# Side-chain requirements at a nanobody–toxin interface

The target is a toxin with the sequence: MIFEYDPAQSAANLEKHGIDFEAAQALWADELALEIPARTTDEPRFLVIGKIGDRHWAAVITYRGAAVRIISVRRARDQEIAYYESL

The starting binder is a 124-residue nanobody: DVQLVESGGGLVHPGGSLRLSCAASGRTSSIKTMGWFRQAPGKDREFVAAILFSLGITYYADSVQGRFTISRDNDKNSVYLQMNSLKPEDTAVYYCAASRVKRVYPLESLVDYWGRGTQVTVSS

Backbone model:
Amino acid sequence: MIFEYDPAQSAANLEKHGIDFEAAQALWADELALEIPARTTDEPRFLVIGKIGDRHWAAVITYRGAAVRIISVRRARDQEIAYYESL
Amino acid sequence: DVQLVESGGGLVHPGGSLRLSCAASGRTSSIKTMGWFRQAPGKDREFVAAILFSLGITYYADSVQGRFTISRDNDKNSVYLQMNSLKPEDTAVYYCAASRVKRVYPLESLVDYWGRGTQVTVSS
Repeated sequence: MIFEYDPAQSAANLEKHGIDFEAAQALWADELALEIPARTTDEPRFLVIGKIGDRHWAAVITYRGAAVRIISVRRARDQEIAYYESL
Repeated sequence: DVQLVESGGGLVHPGGSLRLSCAASGRTSSIKTMGWFRQAPGKDREFVAAILFSLGITYYADSVQGRFTISRDNDKNSVYLQMNSLKPEDTAVYYCAASRVKRVYPLESLVDYWGRGTQVTVSS
């Protein structure tokens, strides 16, 4: 998996949400992670809900060819956790 | 241990319709997403549509949005691609794809099982 991101956005995300985009890449090790369409105005975006350790996170991403561009990451909300668990 | 068999391809005039089917058999309980890719001669294989089993969420490539519909038969591990308003640029081999991950935009590298493909030709 190839990732890209804006380093300034990653640093801001660490300050605001307690995770940077390097650490967030561990979401792609979760084979149970859920990826669904997210709202978008220009390029398609997706919401990835998954676990790192015992915590659930929600990442907003887009695709650049085969690369995943990470846009933002936050703790998952209760309903997103329910979607993740609704196998 | 999972087999995917496509059917429904053929020759059709521009503006016509076709319905592709894909039957999954074998150890299908691990499949979380099914979808379709296509490959035109001399081009890379490209994503067309996918359906996520757990939530029934669908996603489409921009080039087919509004013309193609993916659906699932809950009882038979089958997915379908209804293709309407077909154009010559839709001419390709269409491949059924299945994945063990819950992702609606599967990269080719995330596909675990491929069908052999079915030819769709849109020509006057």

The site centres on a target strand running from Leu34 to Pro37, flanked by Phe46 and Tyr63 and by the C-terminal stretch from Tyr83 to Leu87. The binder meets it with CDR2 and CDR3, and CDR3 pairs its backbone with target Glu35. Numbering is sequential along each chain and follows no antibody scheme.

All structures and outcomes here come from computational prediction, not measurement. Each candidate is built on and compared with the reference, the best design so far, which is initially the starting binder.

## The Leu34–Pro37 strand and its flanks

The first candidate combines Thr58→Phe in CDR2 with Val101→Arg and Lys102→Ile in CDR3, and predicted affinity drops sharply. Ile102 keeps the backbone pairing with Glu35, but cannot reproduce lysine's hydrogen bonds to the backbone of target Leu32 and Tyr84. Arg101 gains contact with target Glu31, Phe58 finds no steady partner, and binder Leu52 and Ser54 lose their contacts. The lost hydrogen bonds are a plausible cause, though no edit is isolated.

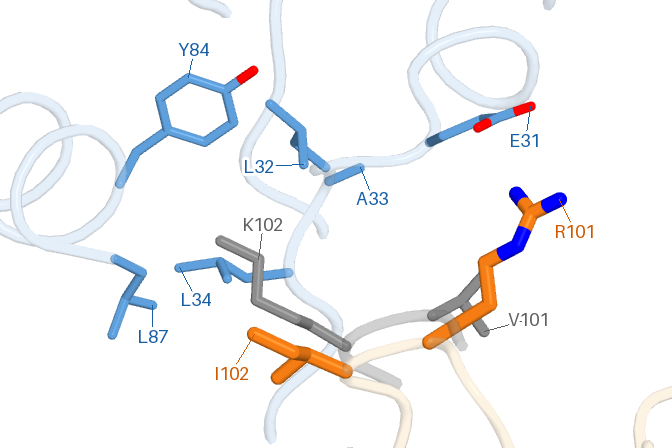
Lys102→Ile and Val101→Arg near target Glu31, Leu32, Leu34 and Tyr84, with old side chains gray, new ones orange and target residues blue. Only one of the repeated predictions is pictured each time, with dashes for its possible hydrogen bonds; a bond that most other predictions lack is treated as absent in the text.

Introducing Tyr59→Leu in CDR2 is expected to lower binding. Tyrosine lies against both Pro37 and Phe46 of the target, whereas leucine reaches only Phe46. Binder Leu52 also leaves Leu34, and Lys102 loses its bond to Leu32. A flat ring seems to span this surface better.

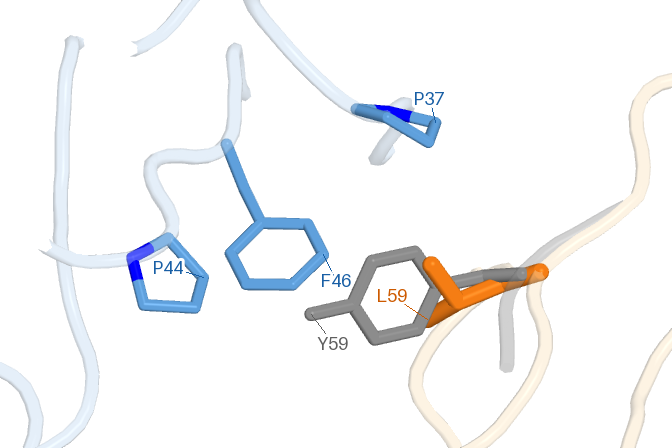
Tyr59→Leu beside target Pro37, Pro44 and Phe46.

Carrying Ile57→Leu, also in CDR2, the binder is predicted to attach less firmly. Isoleucine covers target Ile36 and Pro37; here leucine retains only Ile36, and binder Leu52 again loses Leu34. Since the two side chains are isomers, the difference probably lies in where they branch.

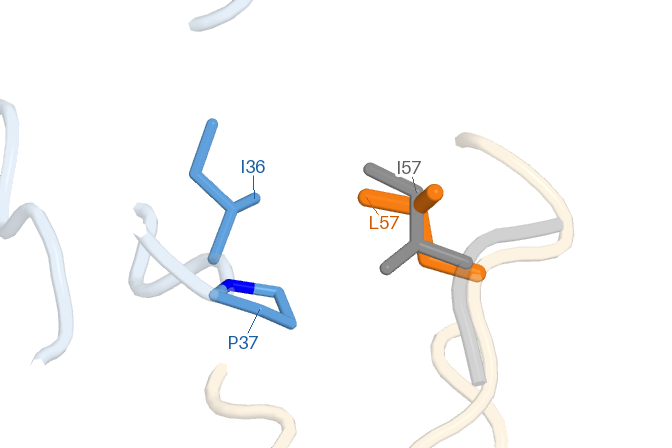
Ile57→Leu against target Ile36 and Pro37.

With Leu52→Ile and Leu55→Met in CDR2 and Leu107→Tyr in CDR3, computed binding falls. Ile52 only grazes the strand where leucine rested on Leu34, and Tyr107 keeps target Tyr63 but gives up Met1. Met55 preserves the contacts with Leu34 and Tyr83. Elsewhere, binder Ser54 leaves Leu87 and Lys102 trades its bond to Leu32 for one to Ser86. The cost cannot be assigned to one edit.

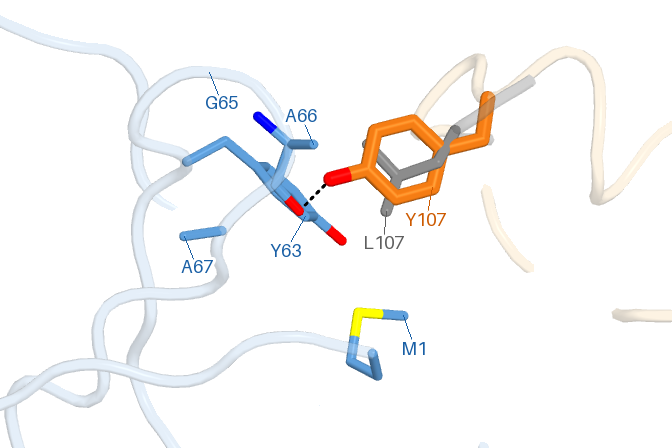
Leu107→Tyr near target Met1, Tyr63 and Ala66.

Carrying Tyr59→Phe, the binder is modelled to bind about as well as the reference. The ring still covers target Pro37 and Phe46 and now also touches Pro44. Together with the leucine result, this suggests that the ring matters and the hydroxyl does not. The reference keeps tyrosine.

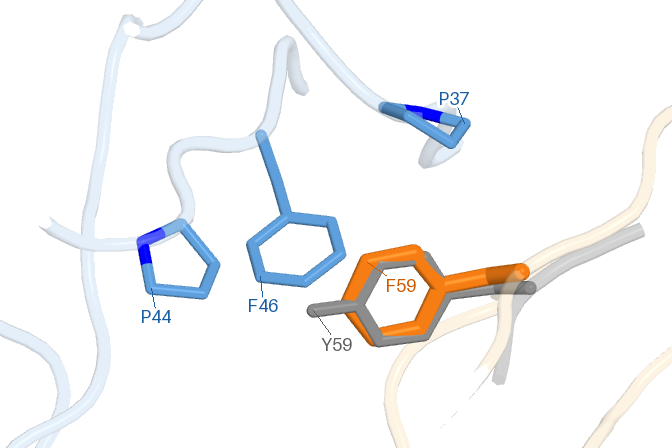
Tyr59→Phe beside target Pro37, Pro44 and Phe46.

## CDR3 between Tyr63 and the C-terminus

The CDR3 edit Leu107→Phe greatly lowers predicted affinity. Leucine sits against target Met1 and Tyr63, but the candidate has no reliable bound structure from which to read new contacts. An aromatic ring may fit poorly here, consistent with the earlier candidate containing Tyr107.

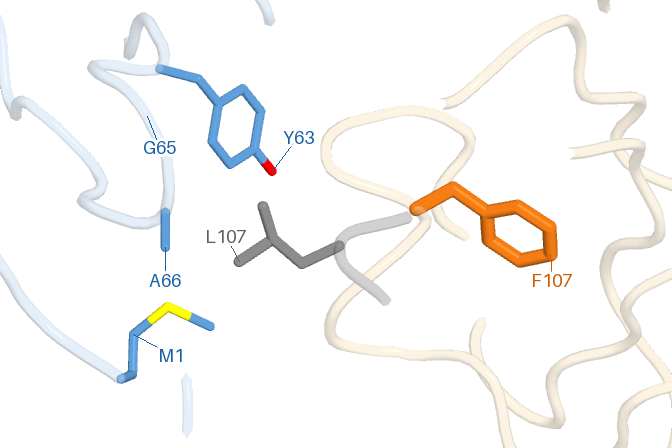
Leu107→Phe, laid onto the earlier design's pose, near target Met1, Tyr63 and Ala66.

Introducing Lys102→Arg, Val104→Ile and Tyr105→Thr together in CDR3 is predicted to raise binding. Arg102 keeps the hydrogen bonds to the backbone of target Leu32 and Tyr84 and adds one to Ser86, as its several donor groups allow. Ile104 maintains the pairing with Glu35 and covers Ile36 and Pro37. Thr105 hydrogen-bonds to Tyr63. Positions 104 and 105 both lose Phe46, but binder Pro106 now meets it and Tyr63. No single edit can yet be credited, and all three enter the new reference.

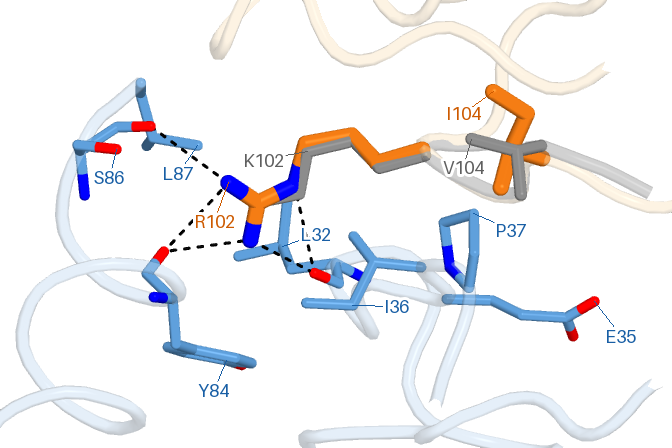
Lys102→Arg and Val104→Ile near target Leu32, Glu35, Ile36, Tyr84 and Ser86.

Carrying Leu55→Phe and Ile57→Leu in CDR2 and Thr105→Glu in CDR3, the binder is expected to attach far less firmly. Both CDR2 positions keep their partners, including Pro37 this time. Glu105, however, loses the bond to Tyr63 and places a negative charge near target Glu35, whose salt bridge with binder Arg103 disappears. Repulsion is a likely contributor, although Leu57 is also unfavorable alone.

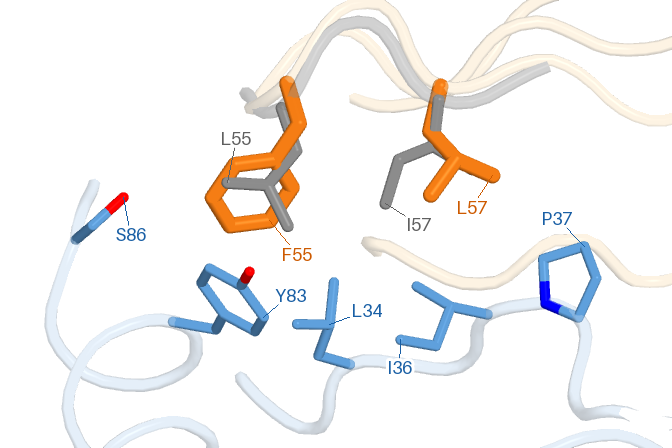
Leu55→Phe and Ile57→Leu near target Leu34, Ile36, Pro37 and Tyr83.

With Arg102→Val in place, modelled binding falls steeply, and no dependable complex emerges. Valine is short and nonpolar, so it cannot supply arginine's hydrogen bonds to target Leu32, Tyr84 and Ser86. Their loss probably removes an anchor.

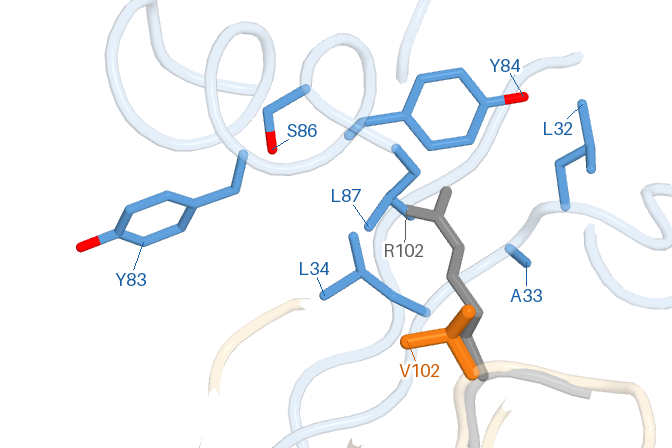
Arg102→Val among target Leu32, Leu34, Tyr84 and Ser86.

Carrying Thr58→Ile and Tyr59→Pro in CDR2 and Thr105→Tyr in CDR3, the binder is predicted to bind far worse than the reference. Its placement is too uncertain to assign contacts. Proline removes the aromatic ring over target Pro37 and Phe46 and constrains the backbone, making it a reasonable suspect, but the edits are confounded.

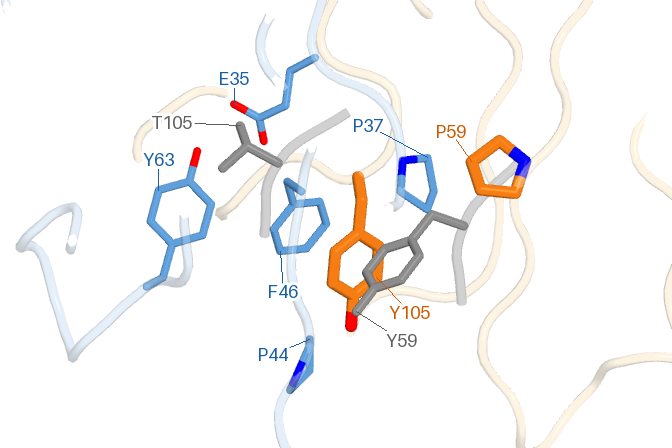
Thr105→Tyr and Tyr59→Pro near target Glu35, Pro37, Phe46 and Tyr63.

The CDR3 edit Ile104→Lys sharply reduces computed affinity, again without a credible bound structure. Isoleucine, like valine before it, pairs with Glu35 through its backbone while its side chain covers target Ile36 and Pro37. Lysine would presumably bring a charge onto this hydrophobic patch.

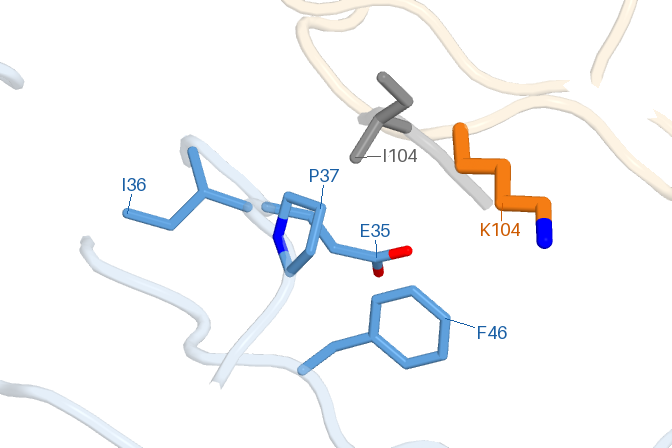
Ile104→Lys beside target Glu35, Ile36, Pro37 and Phe46.

## Around Leu34 and Leu87

Introducing Leu52→Tyr in CDR2 is expected to lower binding greatly. Leucine rests on target Leu34, whereas the tyrosine candidate cannot be placed with confidence. The ring may be too large, and the slight contact made earlier by Ile52 hints that shape matters too.

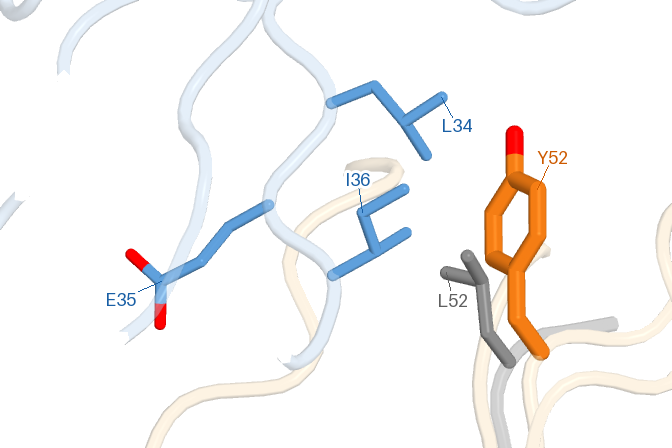
Leu52→Tyr near target Leu34, Glu35 and Ile36.

Carrying Arg102→Phe in CDR3, the binder is modelled to attach less firmly. The ring contacts target Leu32, Leu34 and Leu87, and the backbone pairing survives, but the side-chain hydrogen bonds vanish and binder Leu55 loses Tyr83. The penalty is smaller than with valine, suggesting that bulk compensates only partly for the missing donors.

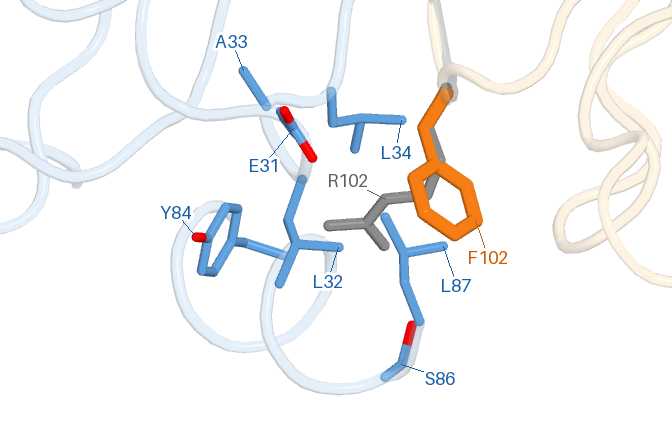
Arg102→Phe among target Leu32, Leu34, Tyr84, Ser86 and Leu87.

With Ser54→Pro in CDR2, predicted binding falls. Serine has no steady contact in the current reference, while proline gains one with target Leu87. The contacts therefore do not explain the result; proline may restrict the loop unfavorably.

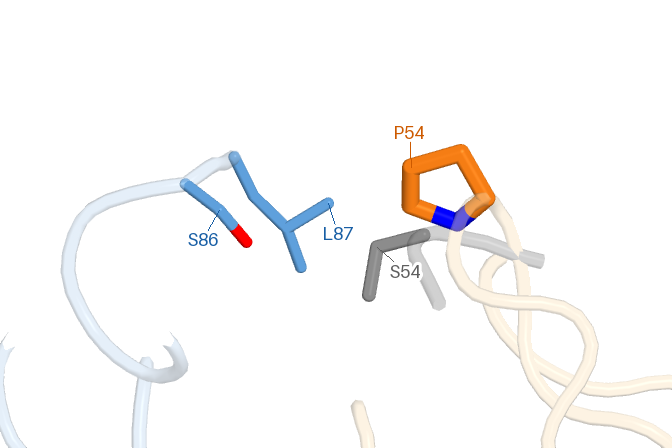
Ser54→Pro near target Ser86 and Leu87.

Carrying Leu55→Asn in CDR2, the binder is expected to bind worse than the reference. Leucine spans target Leu34 and Tyr83, but asparagine only brushes Leu34. Methionine and phenylalanine kept both contacts, so maintaining them appears to take a sizeable nonpolar side chain.

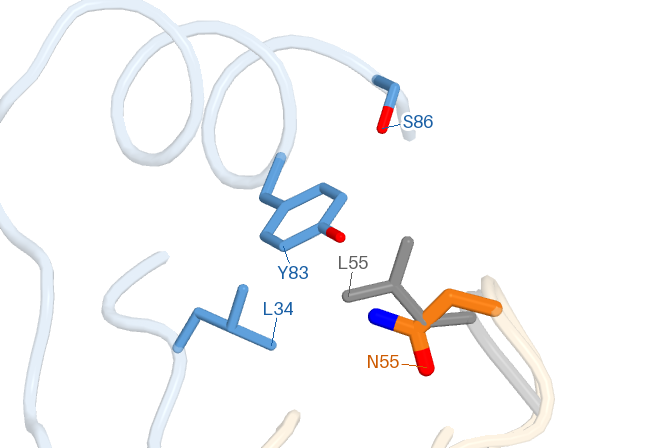
Leu55→Asn near target Leu34 and Tyr83.

## Glu35 and its aromatic neighbors

On its own, the CDR3 edit Thr105→Tyr raises predicted affinity. The restored ring lies against target Phe46 and Tyr63, and the residue's backbone hydrogen-bonds to Glu35. These gains apparently outweigh the loss of threonine's bond to Tyr63, the binder's Pro106 contacts and its Arg103 salt bridge. This candidate becomes the reference. It also suggests that the earlier gain came from Arg102, Ile104 or both, and that Tyr105 was not what hurt the candidate containing Pro59.

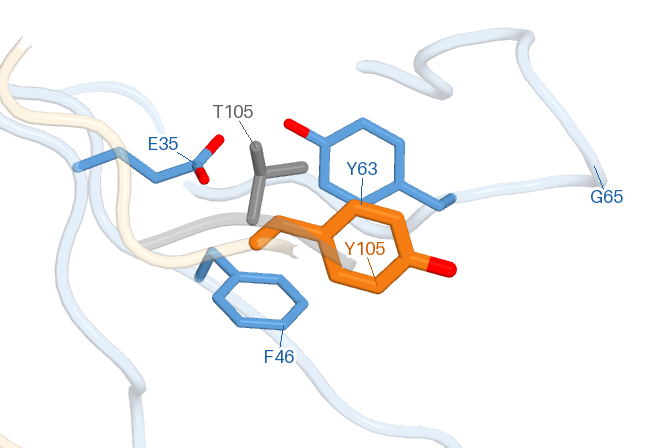
Thr105→Tyr beside target Glu35, Phe46 and Tyr63.

Introducing Arg103→Phe in CDR3 is predicted to raise binding. Arginine, now without its salt bridge, merely lies against target Glu35. Phenylalanine keeps that contact and reaches Trp28 and Ala33, probably burying more nonpolar surface. Binder Ile104 also gains a backbone hydrogen bond to Glu35, and Leu107 meets Ala66. The edit is carried into the reference.

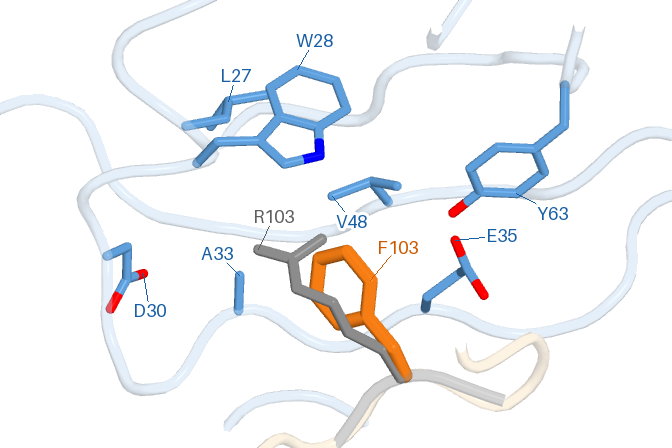
Arg103→Phe near target Trp28, Ala33 and Glu35.

Carrying Tyr105→Phe, the binder is expected to attach about as firmly as before. The contacts with target Phe46 and Tyr63 and the backbone bond to Glu35 all persist, so the hydroxyl seems dispensable. The reference retains tyrosine.

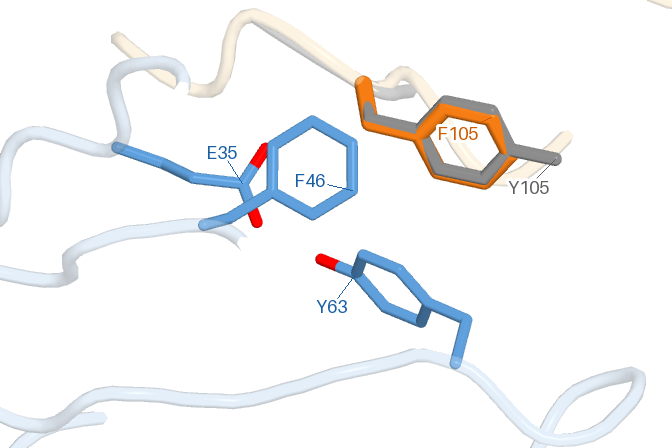
Tyr105→Phe beside target Glu35, Phe46 and Tyr63.

## The interface as a whole

The best design differs from the start by Lys102→Arg, Arg103→Phe and Val104→Ile. It is predicted to bind far better, with a confidently modelled interface.

Its sequence is: DVQLVESGGGLVHPGGSLRLSCAASGRTSSIKTMGWFRQAPGKDREFVAAILFSLGITYYADSVQGRFTISRDNDKNSVYLQMNSLKPEDTAVYYCAASRVRFIYPLESLVDYWGRGTQVTVSS

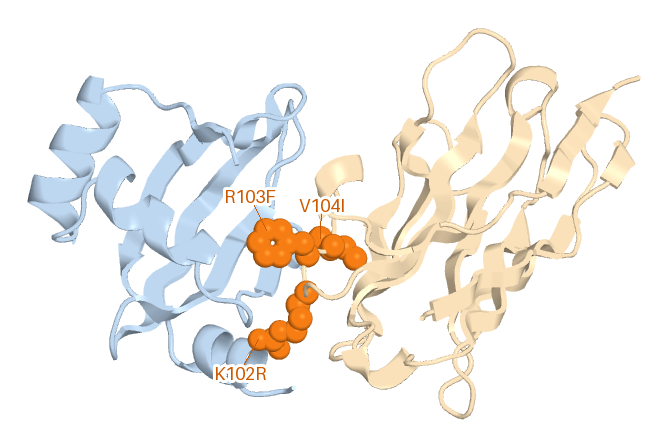
The final complex, with the target pale blue, the binder pale orange and side chains that differ from the start as orange spheres.

The predictions favor a CDR3 whose backbone pairs with target Glu35 at binder positions 102 and 104. Position 102 calls for a long hydrogen-bond donor such as arginine, reaching the backbone of Leu32 and Tyr84. Position 103 benefits from phenylalanine against Trp28 and Ala33, position 104 suits a branched hydrophobic residue over Ile36 and Pro37, and position 105 prefers tyrosine or phenylalanine against Phe46 and Tyr63. Leucine remains the choice at 107.

In CDR2, the models favor leucines at 52 and 55 against target Leu34, isoleucine at 57, and tyrosine or phenylalanine at 59 over Pro37 and Phe46. They disfavor nonpolar residues at 102, lysine at 104, asparagine at 55, proline at 54 and the rings tried at 52 and 107. On evidence from combined edits only, proline at 59 and a negative charge near Glu35 are also best avoided.